The starting design is a 112-residue nanobody (VHH) modelled against a HicB family antitoxin, from a type II toxin-antitoxin system of Gammaproteobacteria.

Target sequence: MYDYAIRFEQDDSTPGVAVFCRDLPELNSYGDDKAHAIGEAVDAIESTLSLYVDQRREIPAASQAQPGERVIHLPAVTVAKIALWNEMVRRDMRKADLCRLLGIAQTQGDRLVDFLHNTKMEAMENALSALGLRLSVNIEAA

Starting nanobody: EVQLVESGGGLVQAGGSLRLSCVASGITIENAQIAWYRQPPGNERDWVATIVKVFKTYADSVKGRFTVSRDNAKNTLYLQMNSLEPEDTATYYCWDWKTRIWGQGTLVTVSS

Numbering runs sequentially along each chain, rather than by an antibody scheme. The nanobody's CDR2 lies across the target's strands and adjoining loops, around F20, N28 and Y30. CDR3 and several framework residues meet a target helix carrying A44, S47 and L51. All structures and binding effects here are computed estimates that experiments would have to confirm.

Each candidate makes one swap in the incumbent, the best nanobody so far.

Problem: What does W97L, in CDR3, do to binding?

Solution: It is predicted to be neutral, so the incumbent stays. Tryptophan hydrogen-bonds to the backbone of target N28 and rests against D43, A44 and S47. Leucine keeps only A44 and S47, which suggests that the indole's hydrogen bond is dispensable.

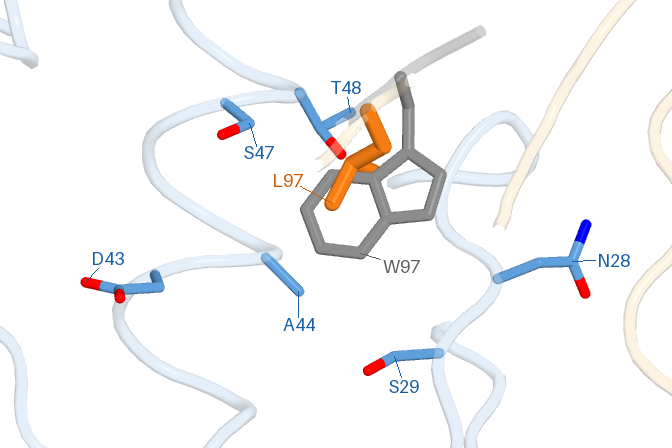
W97L near target N28, D43, A44 and S47, with the old side chain gray, the new one orange and target residues blue. Throughout, dashed lines are the polar contacts of just the one model drawn; some don't hold up in repeat predictions, and the text doesn't count them.

Problem: How does V52K, in CDR2, fare?

Solution: It is predicted to bind worse and is dropped. Valine nestles against target N28 and Y30, whereas the lysine variant has no reliable placement. A long, charged side chain may be a poor match for a spot filled by a compact, nonpolar one.

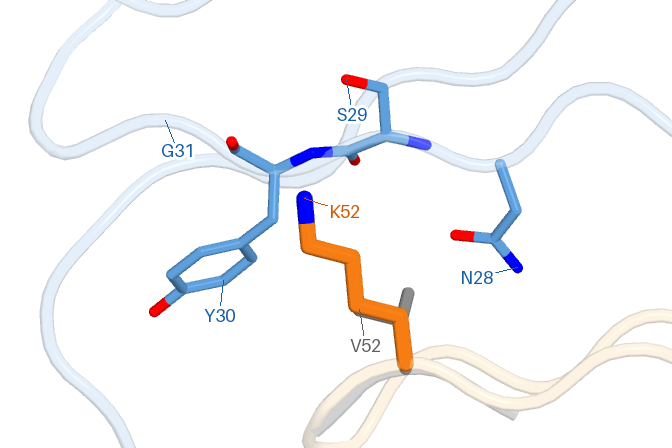
V52K, laid onto the earlier design's pose, beside target N28, S29 and Y30.

Problem: What follows from T57I, also in CDR2?

Solution: Predicted affinity is far lower, and threonine stays. It sits against target F20, but with isoleucine the binding mode becomes uncertain. Although an aromatic neighbour might seem to invite more hydrocarbon, the added bulk or the missing hydroxyl apparently matters more.

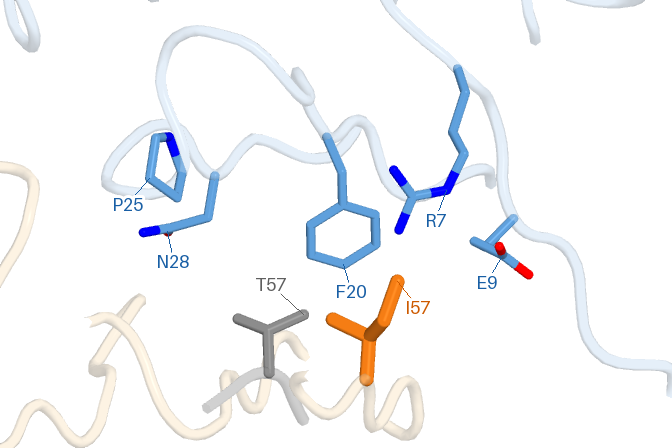
T57I with target F20, P25 and N28.

Problem: What happens when R100E reverses a charge in CDR3?

Solution: The swap is predicted to be very harmful and is discarded. Arginine lies against target L116, while glutamate leaves the complex without a dependable pose. The target is acidic nearby, at D54 and D114, so charge repulsion is a plausible cause.

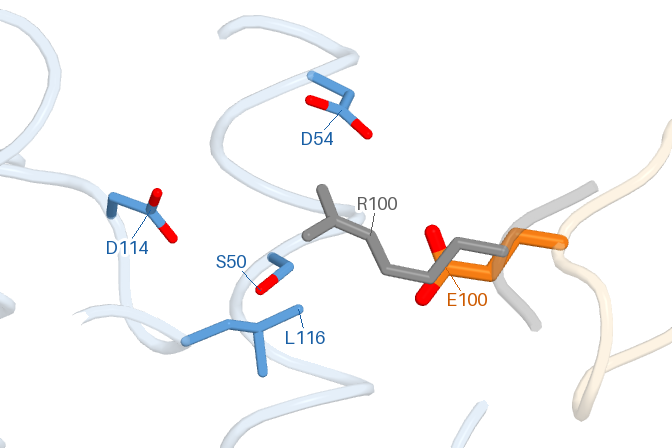
R100E among target S50, D54, D114 and L116.

Problem: How does the CDR2 swap F55Q compare with the incumbent?

Solution: It is predicted to diminish binding sharply, so it is set aside. The phenylalanine spreads over target E9, Q10, D11, A18 and F20. With glutamine, no convincing arrangement emerges, probably because a flexible amide cannot replace a broad, flat ring.

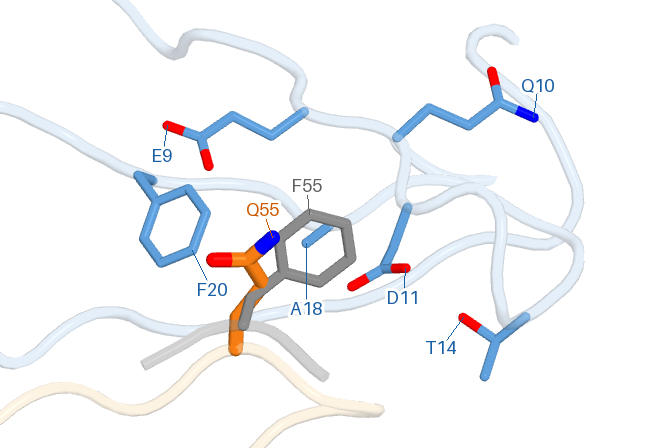
F55Q facing target E9, Q10, D11, A18 and F20.

Problem: What is the effect of V52Y?

Solution: Tyrosine is predicted to bind far worse, and valine remains. Valine's fit against target N28 and Y30 gives way to an unsettled complex. Stacking with Y30 might look possible, but there may be too little room for a ring.

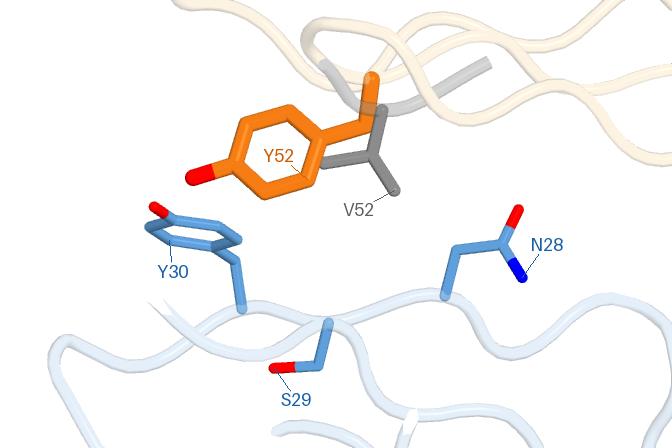
V52Y next to target N28, S29 and Y30.

Problem: Where does W97F leave the design?

Solution: It is predicted to boost binding and becomes the incumbent. Phenylalanine gives up tryptophan's hydrogen bond to target N28 and its helix contacts, touching target L27 instead. Elsewhere, binder T50 gains a hydrogen bond to the backbone of target E26. Since leucine was neutral, a ring smaller than indole may be what lets the interface settle more favorably.

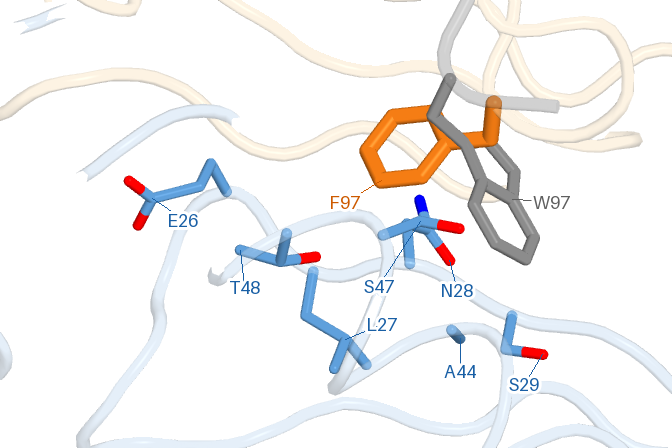
W97F with target L27, N28, A44 and S47.

Problem: Does I51V, in CDR2, change anything?

Solution: It is predicted to be harmless, with no clear gain, so isoleucine stays. Both side chains only graze target N28, and removing one carbon at such a marginal contact seems to matter little.

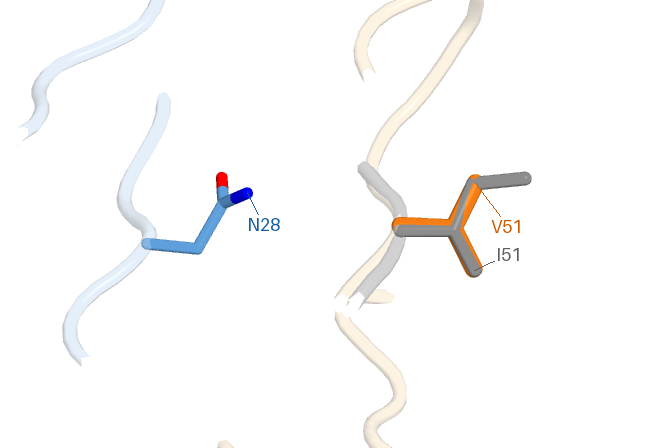
I51V near target N28.

Problem: What does F55I do?

Solution: It is predicted to be strongly deleterious and is rejected. In this incumbent, phenylalanine also reaches target T14, and its backbone hydrogen-bonds to target N28. The isoleucine variant cannot be placed with any certainty. Together with the glutamine result, this suggests that the site needs a ring's shape as well as hydrophobicity.

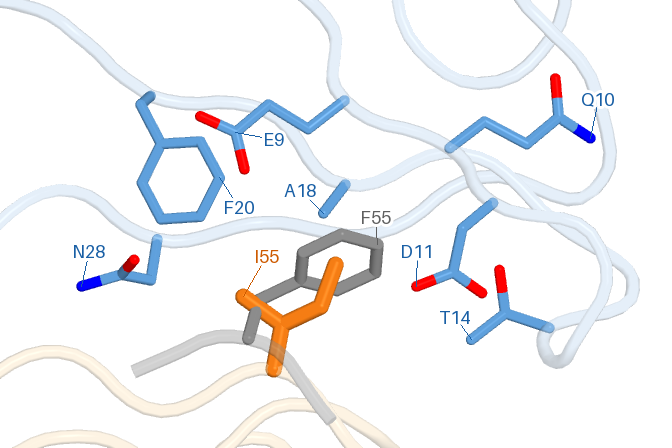
F55I among target D11, T14, A18, F20 and N28.

Problem: How does T57M fare?

Solution: Predicted affinity is much lower, leaving the incumbent unchanged. Threonine leans on target F20, whereas methionine yields no trustworthy pose. Methionine is unbranched and flexible, so isoleucine's stiffness is unlikely to be the whole explanation for its result. Both are larger than threonine and lack a hydroxyl.

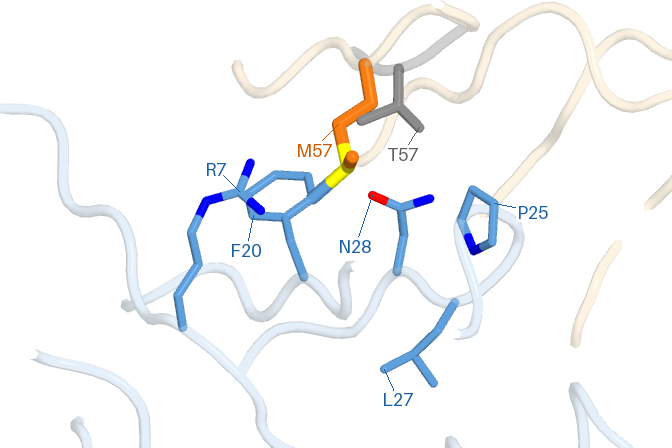
T57M beside target F20, P25 and N28.

Problem: What comes of K53D, a charge reversal in CDR2?

Solution: The candidate is predicted to bind worse, and lysine is retained. Lysine rests on target Y30. Aspartate keeps that contact and adds a hydrogen bond to target T14, so the contacts alone do not explain the decline. An extra negative charge may be unwelcome on this acidic target.

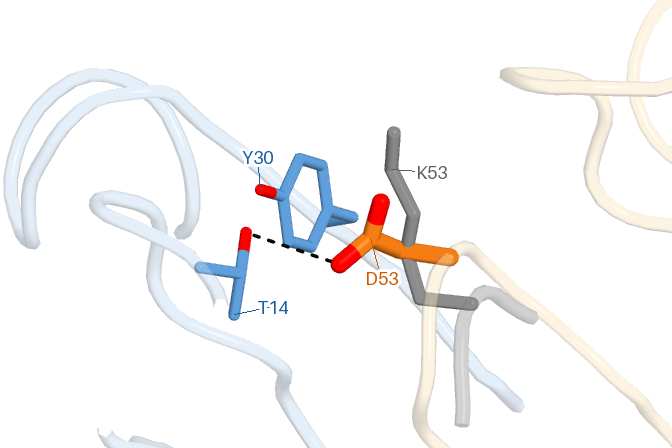
K53D with target T14 and Y30.

Problem: What is the effect of F55W?

Solution: It is predicted to be highly beneficial and is carried forward alongside W97F. Tryptophan retains target Q10, D11, T14, A18 and F20, as well as the backbone hydrogen bond to N28, while trading E9 for Y30. Binder V54 now also meets target T14, and the backbone of binder F97 hydrogen-bonds to target S47. The larger ring system probably fills the site better, spanning both target aromatics, F20 and Y30.

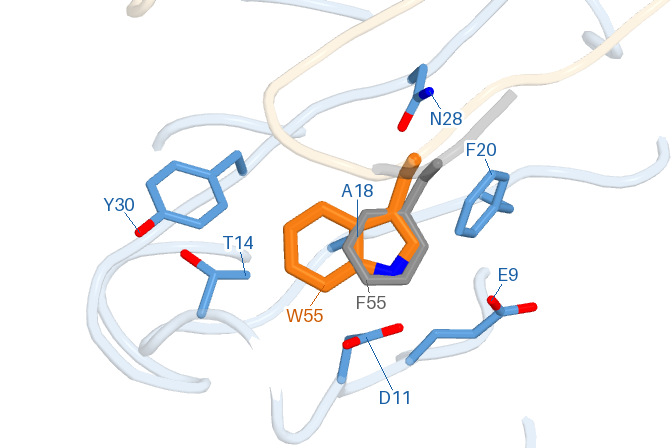
F55W among target D11, T14, A18, F20 and Y30.

Problem: How does V52T compare?

Solution: It is predicted to be severely harmful, so valine stays. The packing against target N28 and Y30 is replaced by an ill-defined pose. Threonine has nearly valine's shape, with a hydroxyl in place of a methyl. Size therefore cannot explain every loss here, and the position seems to need a side chain both small and nonpolar.

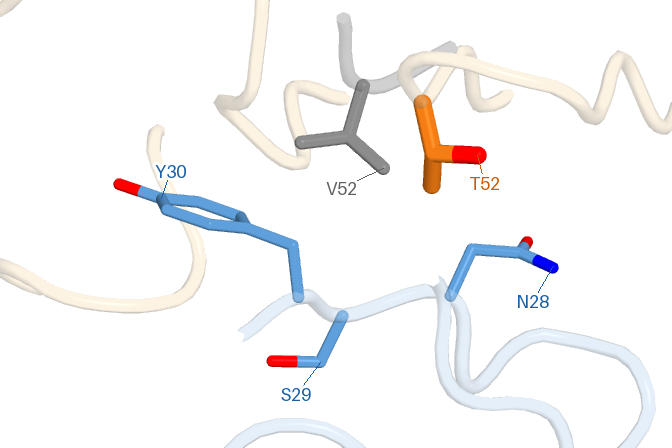
V52T beside target N28, S29 and Y30.

Problem: What does I51N do?

Solution: Predicted affinity is higher, and the swap joins W97F/F55W in the incumbent. By now isoleucine makes no consistent contact with the target, and asparagine only brushes target N28. So faint a contact does not account for the gain. An indirect effect on the shape of CDR2 is possible.

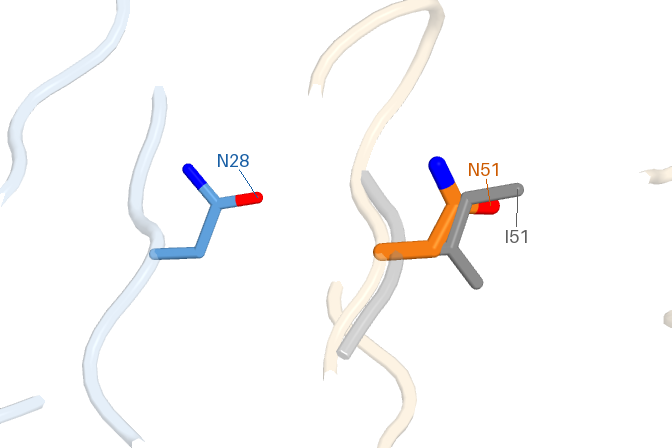
I51N near target N28.

Problem: What follows from T57S?

Solution: Serine is predicted to be neutral and is not adopted. In this incumbent, threonine touches target F20 and hydrogen-bonds to the backbone of target P25, while serine only skims both. The methyl group appears expendable as long as the residue stays small and polar.

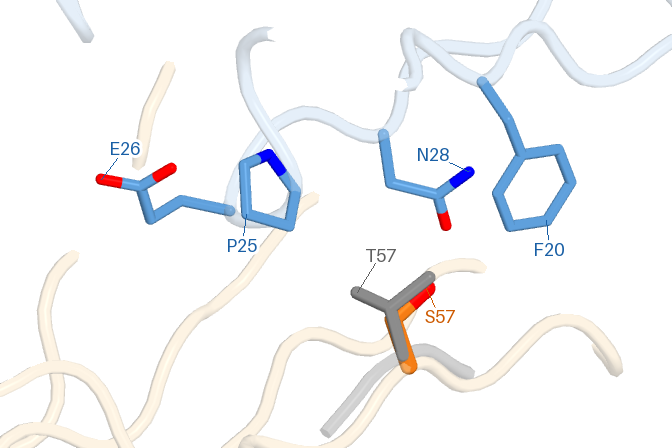
T57S with target F20 and P25.

Problem: And what of T57P?

Solution: Proline is predicted to bind far worse and is dropped. It keeps target F20 but loses the hydrogen bond to P25, and changes spread across the interface. Binder Q33 leaves target S29, binder W95 leaves target S47, and binder T50 loses its hydrogen bond to target E26. Binder Y37 and F97 pick up target E26 and N28, respectively, evidently without compensating. Proline lacks a hydroxyl and constrains the backbone, and either could be responsible.

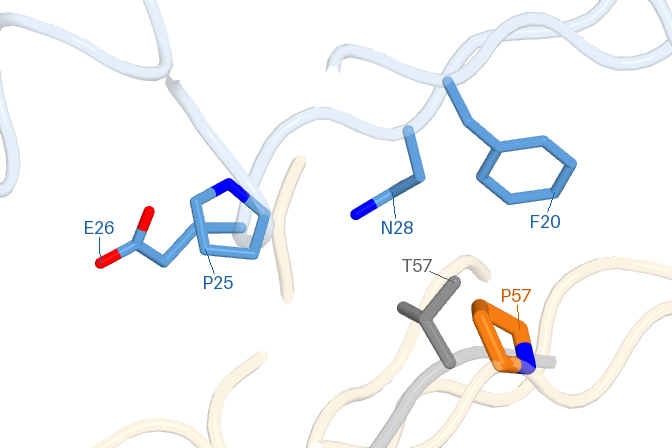
T57P near target F20, P25, E26 and N28.

Problem: How does W55Y fare?

Solution: It is predicted to diminish binding, so tryptophan remains. Tyrosine touches the same target residues, which now include E9 again, and adds a hydrogen bond to the backbone of D11. However, binder V54 loses target T14. The smaller ring probably fills the site less completely, a cost that the new bond does not repay.

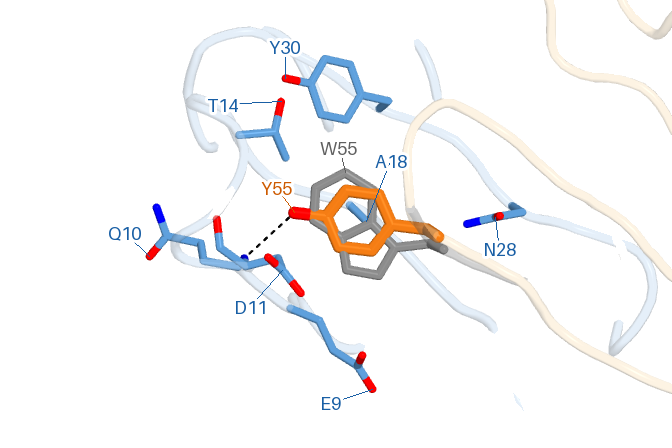
W55Y among target E9, D11, T14, A18 and Y30.

Problem: What does Q33T, in CDR1, change?

Solution: Predicted affinity is about the same, and glutamine is kept. Both residues touch target N28 and hydrogen-bond to its backbone, though threonine no longer meets target S29. Preserving the interaction with N28 may be enough.

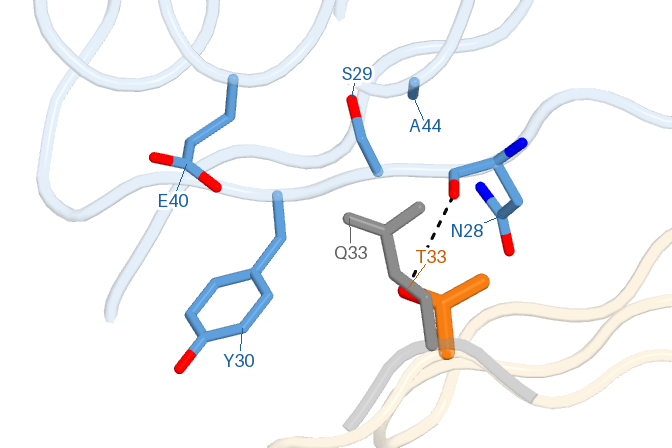
Q33T beside target N28 and S29.

The best design overall is I51N/F55W/W97F. It is predicted to bind far better than the starting nanobody, and its interface is modelled with confidence.

Final nanobody: EVQLVESGGGLVQAGGSLRLSCVASGITIENAQIAWYRQPPGNERDWVATNVKVWKTYADSVKGRFTVSRDNAKNTLYLQMNSLEPEDTATYYCWDFKTRIWGQGTLVTVSS

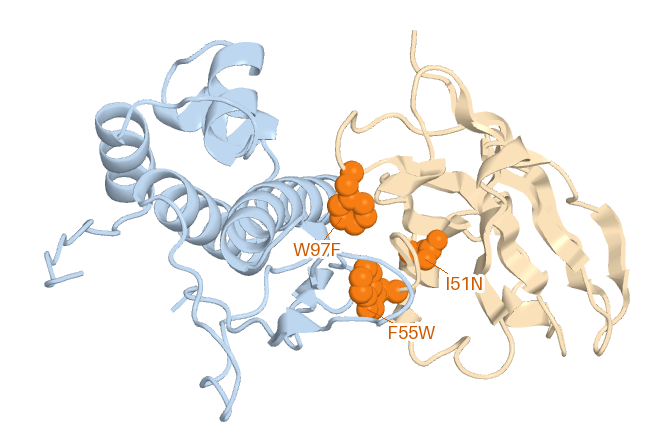
The whole final complex, with the target pale blue, the binder pale orange and the side chains that differ from the start shown as orange spheres.

For this target, the predictions favor a closely fitted CDR2. Binder position 55 wants a large aromatic, best of all tryptophan, between target F20, Y30 and the loop around D11. Position 52 wants compact, nonpolar valine against target N28 and Y30, and position 57 wants threonine or serine beside target F20 and P25. Asparagine is preferred at 51 for unclear reasons, while 33 accepts either glutamine or threonine.

Along the target helix, phenylalanine is the best residue tried at binder position 97. Binder Y37, W95 and W102 cover target L51, and binder K98 forms a salt bridge with target E40, though none of these was varied.

The predictions argue against acidic replacements for binder K53 and R100, non-aromatic residues at 55, larger or more polar ones at 52, and bulky hydrophobics or proline at 57. They also caution against judging a swap by hydrogen bonds alone, since K53D and W55Y each add one yet are predicted to bind worse.